# Swapping side chains on a minibinder for MutT

The target is DNA mismatch repair protein MutT from Actinomycetes.

Target sequence: MSSMIATDRRGNHLVSLETASPEELNAAAAHTRCPLALVVLVDGATGDVLFGLNTWRREYELPGGIVERGESFVEAARRELEEETGIRIDTLDLLGYARFTLTDPNRSELGAVYFAKVVNEHATASDEMLQFVWRRPLSESNFTISILDDAIAEWAARSGEATS

Starting binder: MDVLEKYKDNPHIKDYKEIAKKIRELAKKGDYEGINKLSNKRLYELNQGGIFSFRSDYAEFKHFLKELKKEVQ

Predicted starting complex, target first:
């Protein structure tokens, strides 16, 4: 069992990636804050994953964001995907969750991870994400990618292909 | 209900309280341009200064600012 999958420049760790049912996610979230819902969109023709350039952090990230009060995890995932990329997907599947050990302050958080295989989707710039790229996770690139998000994307693409 | 109560368990609650106080003072003066300017400056500072280390920190703070602006307007 690996105790760590990836570490970013700020010392944040991606500790584990867990497949989970909605019930299992809810149980995990009762013990550890799960403020994020993330979306891995895989192009069915290429296997590439959608990443967007975040305007503030200046790195390519998975679409996603904060789960708002009164909102379910899947509702947050769907809303954030549409807000950031303009892409509307009705059928996002829960794969599971990421577990992080974060700095400033030291704490644990979870992130719900949703998946969909898509064809011919076009992302549109938003206030949060200015540019987009479809690429194979962990592939070499000339631009900065969130190392944690890249690891999540690779896992999700592998896991989603196995179940689709 | 006070918007800050929703964030009482947030690890950066002190920063939330600090900016909420400033925004509420500006709102009492009717200085809504000042509120927007302060909000944008603080978001920039938190990202550039490394105060928020992870994307959930920034995203939650941005959502908080949106809620607070609705409260004071």
């Amino acid at each position: 069992m690996s105790s760590m999958i990836a570490t970013d420049r700020r010392g944040n760790h991606l500790v584990s990636l867990e497949t989970a049912s909605p019930e299992e996610l809810n149980a995990a979230a009762a013990h550890t804050r799960c403020p994020l819902a993330l979306v891995v969109l895989v192009d069915g023709a290429t296997g590439d994953v959608l990443f967007g350039l975040n305007t503030w952090r200046r790195e390519y990230e998975l679409p996603g964001g904060i789960v708002e009060r009164g909102e379910s995890f899947v509702e947050a995932a769907r809303r954030e995907l549409e807000e950031e990329t303009g892409i509307r997907i009705d059928t996002l599947d829960l794969l599971g969750y990421a577990r992080f050990t974060l700095t400033d302050p030291n704490r644990s958080e979870l992130g719900a991870v949703y998946f969909a295989k898509v064809v011919n989707e076009h992302a549109t710039a938003s206030d949060e994400m200015l540019q987009f790229v479809w690429r194979r996770p962990l592939s070499e690139s000339n631009f900065t990618i969130s190392i944690l998000d890249d690891a999540i994307a690779e896992w999700a693409a592998r896991s989603g292909e196995a179940t689709s | 209900m006070d918007v800050l109560e929703k964030y009482k368990d947030n690890p950066h609650i002190k920063d939330y309280k600090e900016i909420a106080k400033k925004i509420r003072e500006l709102a009492k003066k009717g200085d809504y341009e000042g509120i927007n300017k302060l909000s944008n400056k603080r978001l920039y500072e938190l990202n550039q200064g490394g105060i928020f280390s992870f994307r959930s920190d920034y995203a939650e703070f941005k959502h908080f600012l949106k809620e607070l602006k609705k409260e004071v307007q």

All structures and binding effects described here are computed, not measured.

## Round 1

The starting binder, our first parent, takes three swaps: N to Y at position 47, G to E at position 50 and Y to E at position 58. The variant ranks worse.

Binder Y47 still lies against target W56 but lacks the asparagine's hydrogen bond to its backbone. Binder E50 finds no lasting partner, while E58 gains a salt bridge to target R57, apparently too little compensation. Swaps carry forward only when a variant ranks better, so the parent stays.

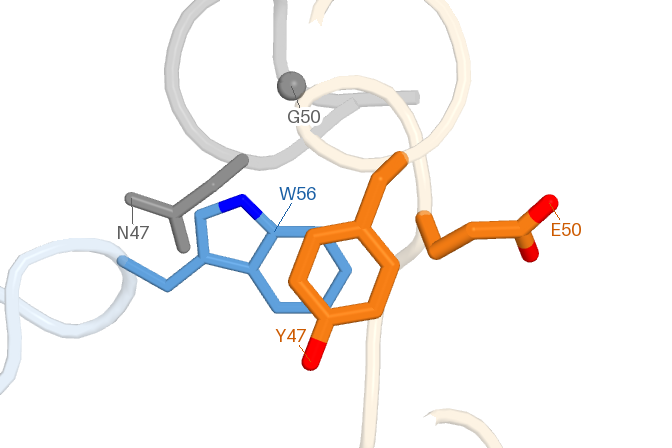
The swaps N to Y at position 47 and G to E at position 50 near target W56, with the old binder overlaid on the new pose (old side chains gray, new ones orange, target residues blue). Dashes in these pictures mark polar contacts in a single prediction; the text goes by what most predictions agree on, which may be fewer bonds.

## Round 2

The swaps are Y to I at position 44, S to R at position 53 and A to E at position 59. Together they are predicted to boost binding.

In the binder's loop, R53 keeps the backbone hydrogen bond to target N12 and adds a salt bridge to target D104. On binder helix 4, E59 hydrogen-bonds to the backbone of target I66. These gains may outweigh the like charges nearby, target R10 for the arginine and target E61 and E84 for the glutamate. Position 44 only grazes target W56, as before. This variant becomes the parent.

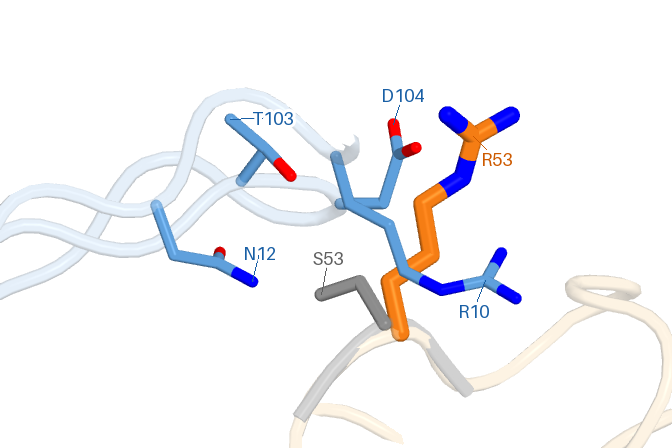
S to R at position 53, with target R10, N12, T103 and D104.

## Round 3

With N to A at position 10, R to W at position 55 and E to D at position 60, the design ranks far worse.

The parent's R55, on helix 4, forms salt bridges with target E61 and D149 and hydrogen-bonds to the backbone of target L62 and G64. Tryptophan has no charge to offer, and in a different pose it lies against target R33, P35 and I66. Binder position 60 switches partners from target R33 to R107. Losing the arginine's network is the likeliest cause.

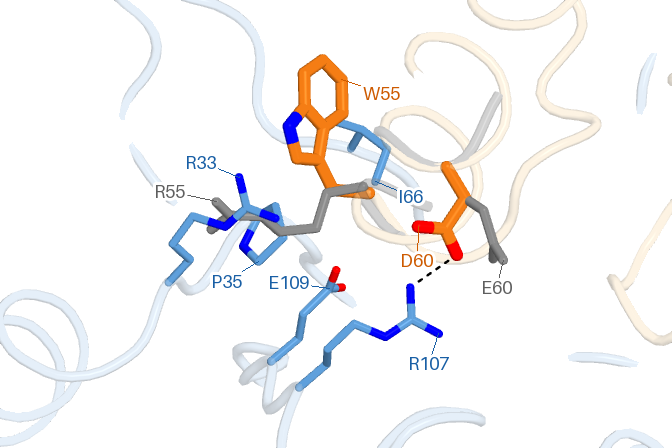
R to W at position 55 and E to D at position 60 near target R33, I66 and R107, with the old binder overlaid on the new pose.

## Round 4

Next come R to D at position 55 and E to A at position 59. The pair is predicted to diminish binding sharply.

No reliable pose emerges, so new contacts cannot be read. In the parent's arrangement, aspartate would bring negative charge toward target E61 and D149, plausibly turning attraction into repulsion.

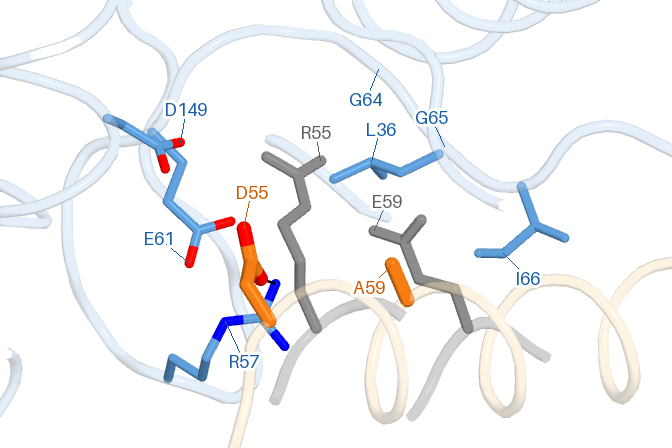
R to D at position 55 and E to A at position 59, with target E61, I66 and D149.

## Round 5

This round combines N to I at position 47, I to M at position 51 and R to P at position 55. It ranks far worse.

Again the binder cannot be placed with confidence. Proline cannot replace the arginine's salt bridges and constrains the backbone, while isoleucine has no polar side chain to offer the backbone of target W56. Either could contribute.

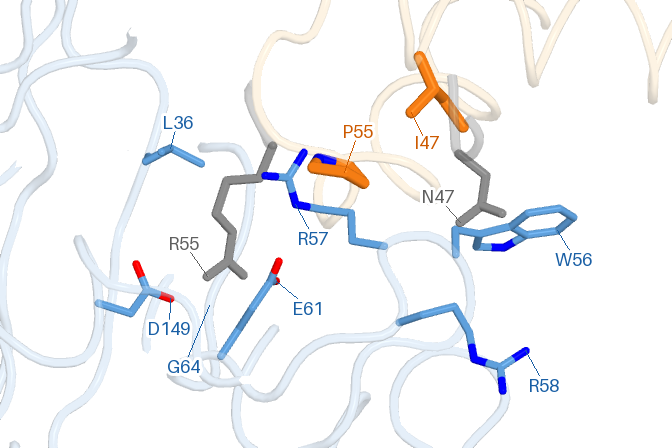
R to P at position 55 and N to I at position 47 near target W56, E61 and D149, with the variant overlaid on the parent's pose.

## Round 6

Swapping F to G at position 54 and H to E at position 63 gives a design predicted to bind much more weakly.

The binder's loop residue F54 nestles among target N12, L36, F100 and L102, a largely hydrophobic patch that glycine leaves nearly bare. At position 63, contact with target I66 and E68 gives way to a like charge beside E68. Both changes look costly.

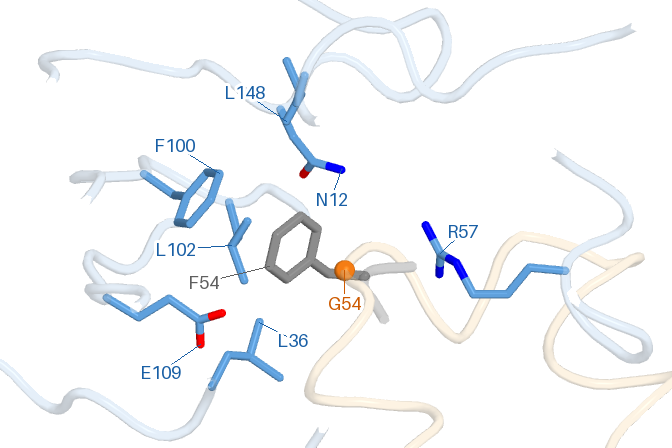
F to G at position 54, with target N12, L36, F100 and L102.

## Round 7

The only swap is Y to F at position 58, and it ranks better.

Tyrosine on binder helix 4 touches target W56, whereas phenylalanine lies against target N54, W56 and R57. Removing the hydroxyl probably lets the ring settle more snugly. Binder helix 3 adjusts too: N40 and I44 engage target W56, and N47 trades its hydrogen bond there for one to target R10. F58 carries forward into the new parent.

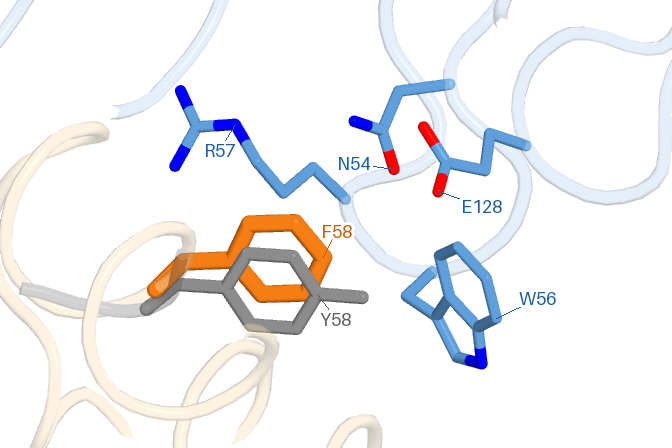
Y to F at position 58, with target N54, W56 and R57.

## Round 8

The parent receives I to F at position 44 and D to E at position 57. The result is predicted to bind more tightly.

Both positions keep their partners, with binder F44 against target W56 and binder E57 paired with target R107. A broader ring or a longer acid may fit better, though the contacts do not settle this. Elsewhere, binder K66 gains a salt bridge to target E83. Both swaps join the parent.

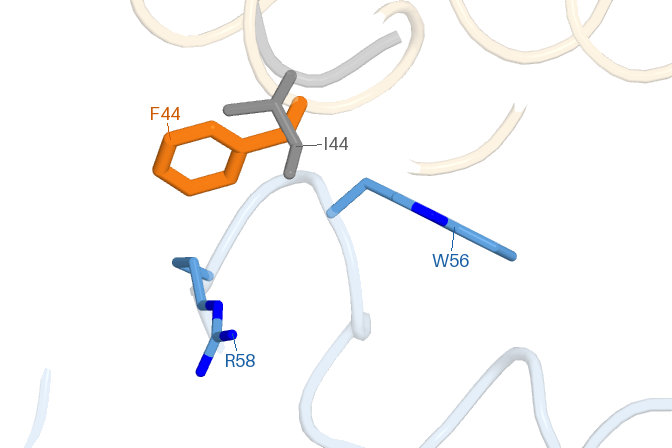
I to F at position 44, with target W56 and R58.

## Round 9

The swaps F to E at position 44 and R to D at position 53 are predicted to diminish binding greatly.

The parent's R53 hydrogen-bonds with target R10, N12 and T103 and rests against D104. Aspartate keeps only a contact with target R10, perhaps being too short and poorly suited to an acidic neighbor. Binder E44 still meets target W56, but the hydrogen bonds from binder N40 and Q48 to that residue disappear.

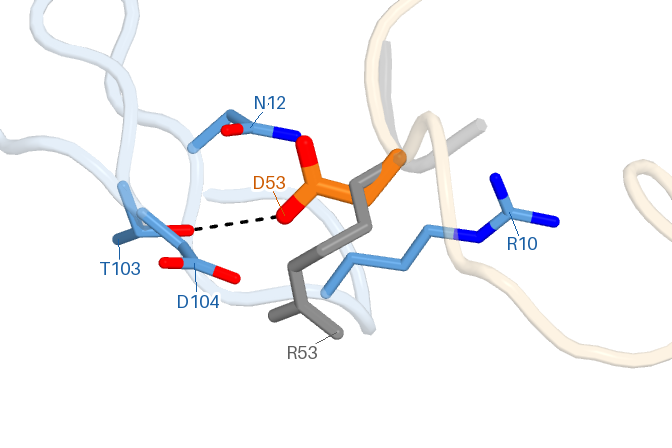
R to D at position 53, with target R10, N12, T103 and D104.

## Round 10

Three starting residues return: R to S at position 53, F to Y at position 58 and E to A at position 59. The design ranks far worse.

Binder S53 hydrogen-bonds to target N12 and T103 but does not reach R10 or D104. Of the phenylalanine's partners, binder Y58 keeps only target R57, and binder A59 touches target I66 in place of L36 and G65. The decline agrees with rounds 2 and 7.

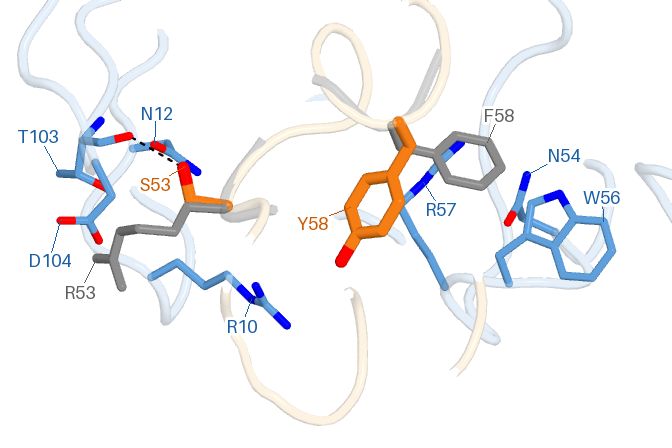
R to S at position 53 and F to Y at position 58, with target R10, W56, R57 and D104.

## Round 11

A single swap, L to V at position 43, is predicted to diminish binding substantially.

On binder helix 3, either residue touches target W56, but with valine, binder N40 and Q48 lose their hydrogen bonds to it. Shorter and branched nearer the backbone, valine may seat the helix differently.

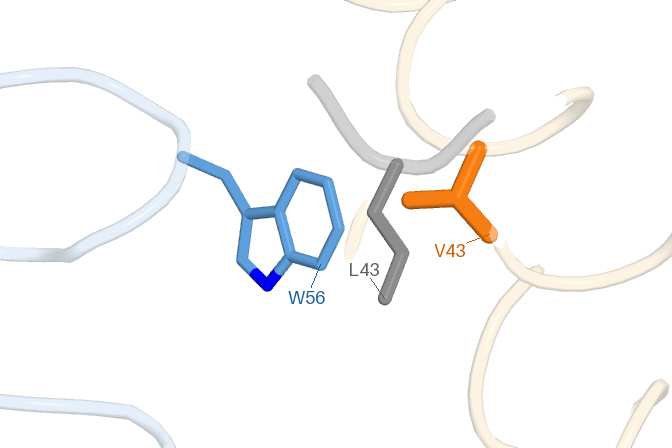
L to V at position 43, beside target W56.

## Round 12

Here the swaps are L to Q at position 43 and F to L at position 52. This variant ranks far worse.

Binder Q43 still touches target W56, and binder L52 makes a backbone hydrogen bond to target R10. However, binder N40, F44 and Q48 lose interactions with W56. As in round 11, leucine seems to help position its neighbors.

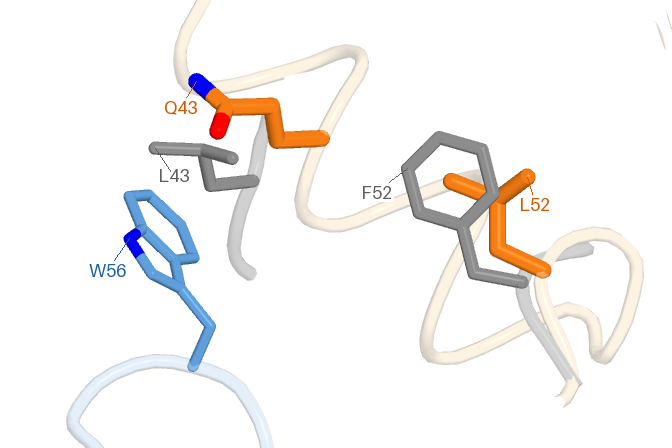
L to Q at position 43 and F to L at position 52, with target W56.

## Round 13

After F to Q at position 54 and K to H at position 62, the binder is predicted to bind much more weakly.

Polar Q54 on the binder retains only target L102 from the hydrophobic patch. Binder H62 stays against target W56 and E128 but, being mostly neutral, lacks the lysine's salt bridge to E128. The two losses cannot be weighed separately.

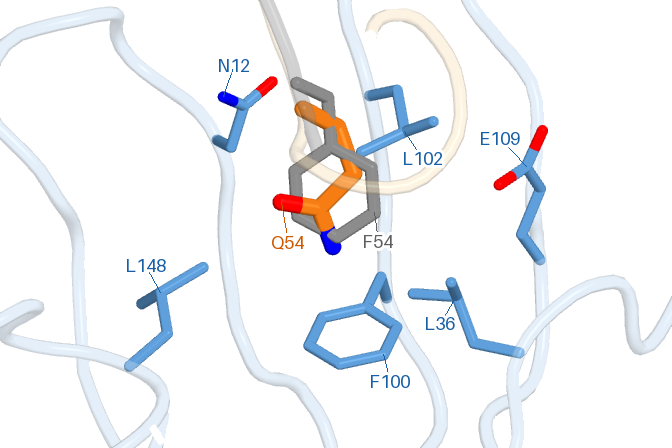
F to Q at position 54, with target N12, L36, F100 and L102.

## Round 14

This round tries R to S at position 53, F to Y at position 58 and H to N at position 63. It ranks far worse than the parent.

Serine again gives up target R10 and D104, and tyrosine keeps only target W56. Binder N63 merely brushes target E68, losing the histidine's hydrogen bond there and its contact with target I66. All three swaps may contribute.

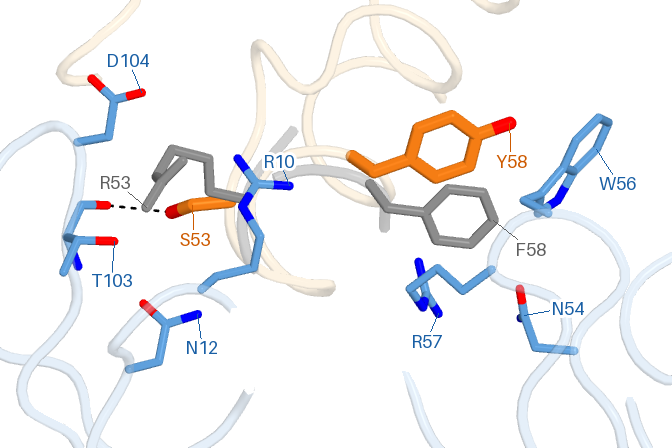
R to S at position 53 and F to Y at position 58, with target R10, N54, W56 and D104.

## Round 15

On its own, H to R at position 63 is predicted to diminish binding markedly.

The new contacts look attractive: arginine stays against target I66, forms a salt bridge with E68 and hydrogen-bonds to the backbone of V67. Yet it also approaches positively charged target R69, and binder N40, N47 and Q48 lose hydrogen bonds they make in the parent. Repulsion or altered seating may outweigh the local gains.

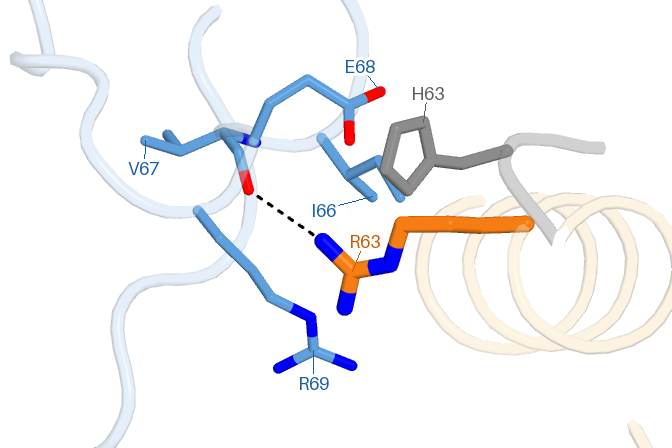
H to R at position 63, with target I66, V67, E68 and R69.

## Round 16

With K to T at position 6 and R to Q at position 55, the design ranks far worse.

Position 6 only skims target R69 either way, which points to position 55. Neutral glutamine rests against target L36 and R57, without the salt bridges to target E61 and D149 or the backbone hydrogen bonds. Polarity alone appears insufficient here.

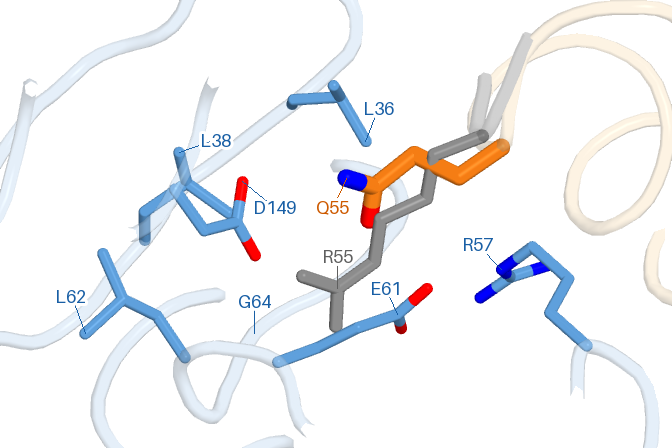
R to Q at position 55, with target L36, R57, E61 and D149.

## Round 17

The swaps are N to E at position 40 and K to E at position 62. The variant is predicted to bind far more weakly.

Its pose is too uncertain to interpret. In the parent, N40 hydrogen-bonds to target W56 and K62 pairs with target E128, so reversing the lysine's charge could introduce repulsion.

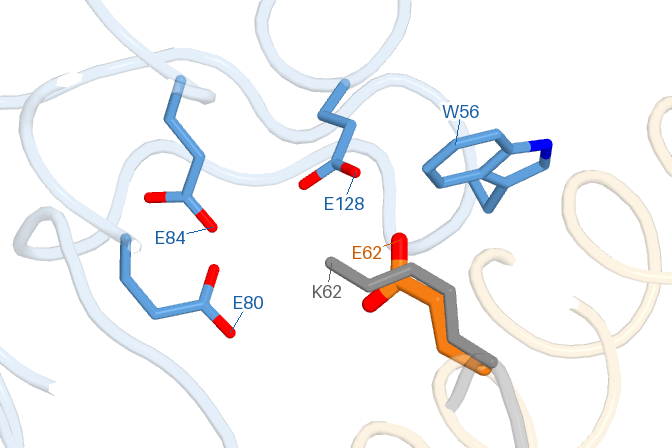
K to E at position 62 near target W56 and E128, with the variant overlaid on the parent's pose.

## Round 18

Binder helix 4 takes S to H at position 56, E to D at position 59 and E to K at position 60. The combination ranks far worse.

There is no dependable pose to inspect. Histidine may crowd the space where the parent's serine meets target P35, L36 and E109, and lysine would face target R33 with a like charge in place of a salt bridge.

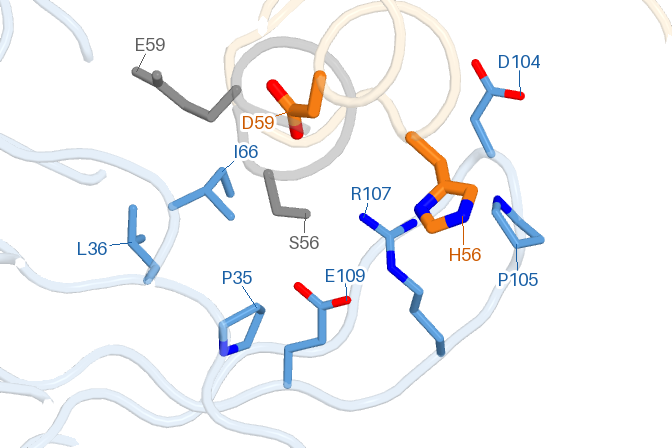
E to D at position 59 and S to H at position 56, with target P35, L36, I66 and E109.

## Round 19

The swaps K to R at position 6, G to K at position 50 and R to Y at position 55 are predicted to diminish binding severely.

Binder Y55 hydrogen-bonds to target D149 but cannot reproduce the arginine's salt bridges, and the pose shifts. Binder K50 has no stable partner, and new contacts between binder R6 and target R69 apparently fail to compensate.

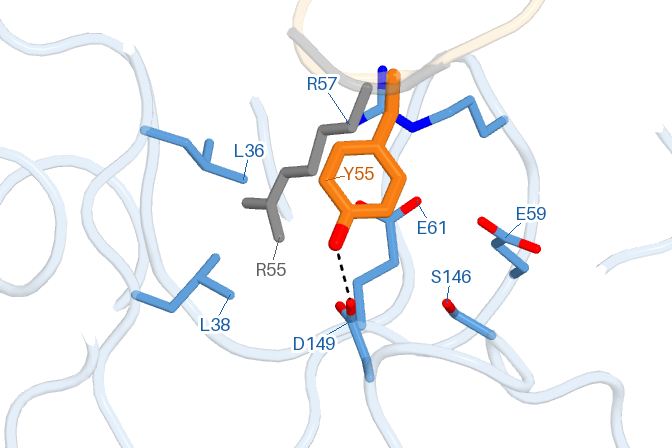
R to Y at position 55, with target L36, R57, E61 and D149.

## What this target wants

The best design comes from round 8 and ranks far better than the start. It carries F44, R53, E57, F58 and E59.

Final binder: MDVLEKYKDNPHIKDYKEIAKKIRELAKKGDYEGINKLSNKRLFELNQGGIFRFRSEFEEFKHFLKELKKEVQ

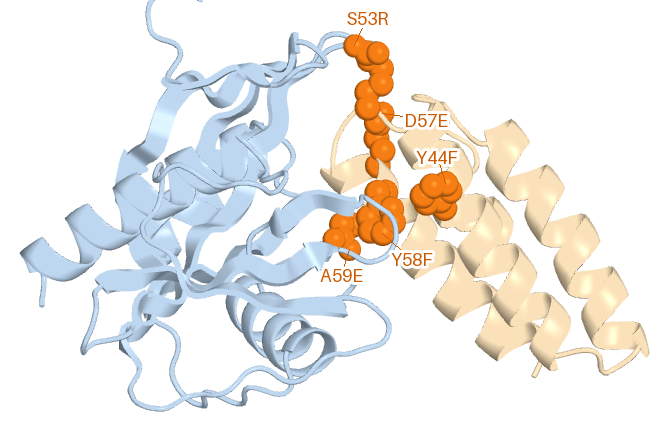
The final complex, with the target pale blue, the binder pale orange and side chains that differ from the start as orange spheres.

The predictions favor keeping binder F54 in the hydrophobic patch of target L36, F100 and L102, and binder R55 paired with target E61 and D149. Every variant replacing either ranks far worse, although each includes other swaps. Beside them, a long arginine at position 53 appears to suit target R10, T103 and D104 better than serine or aspartate.

Around target W56, the predictions favor hydrophobic binder side chains: L43, F58 and possibly F44, supported by hydrogen bonds from N40 and Q48. Single swaps show a preference for leucine over valine at position 43 and phenylalanine over tyrosine at position 58.

Along binder helix 4, the favored pattern is a small S56, acids at positions 57 and 60 facing target R107 and R33, lysines at 62 and 66 facing target E128 and E83, and histidine at 63 beside target I66 and E68. Binder E59 is retained despite acidic neighbors, but its own contribution is unresolved. The predictions argue against reversing the paired charges, shrinking the hydrophobic side chains or making them polar, and assuming that a new salt bridge must help.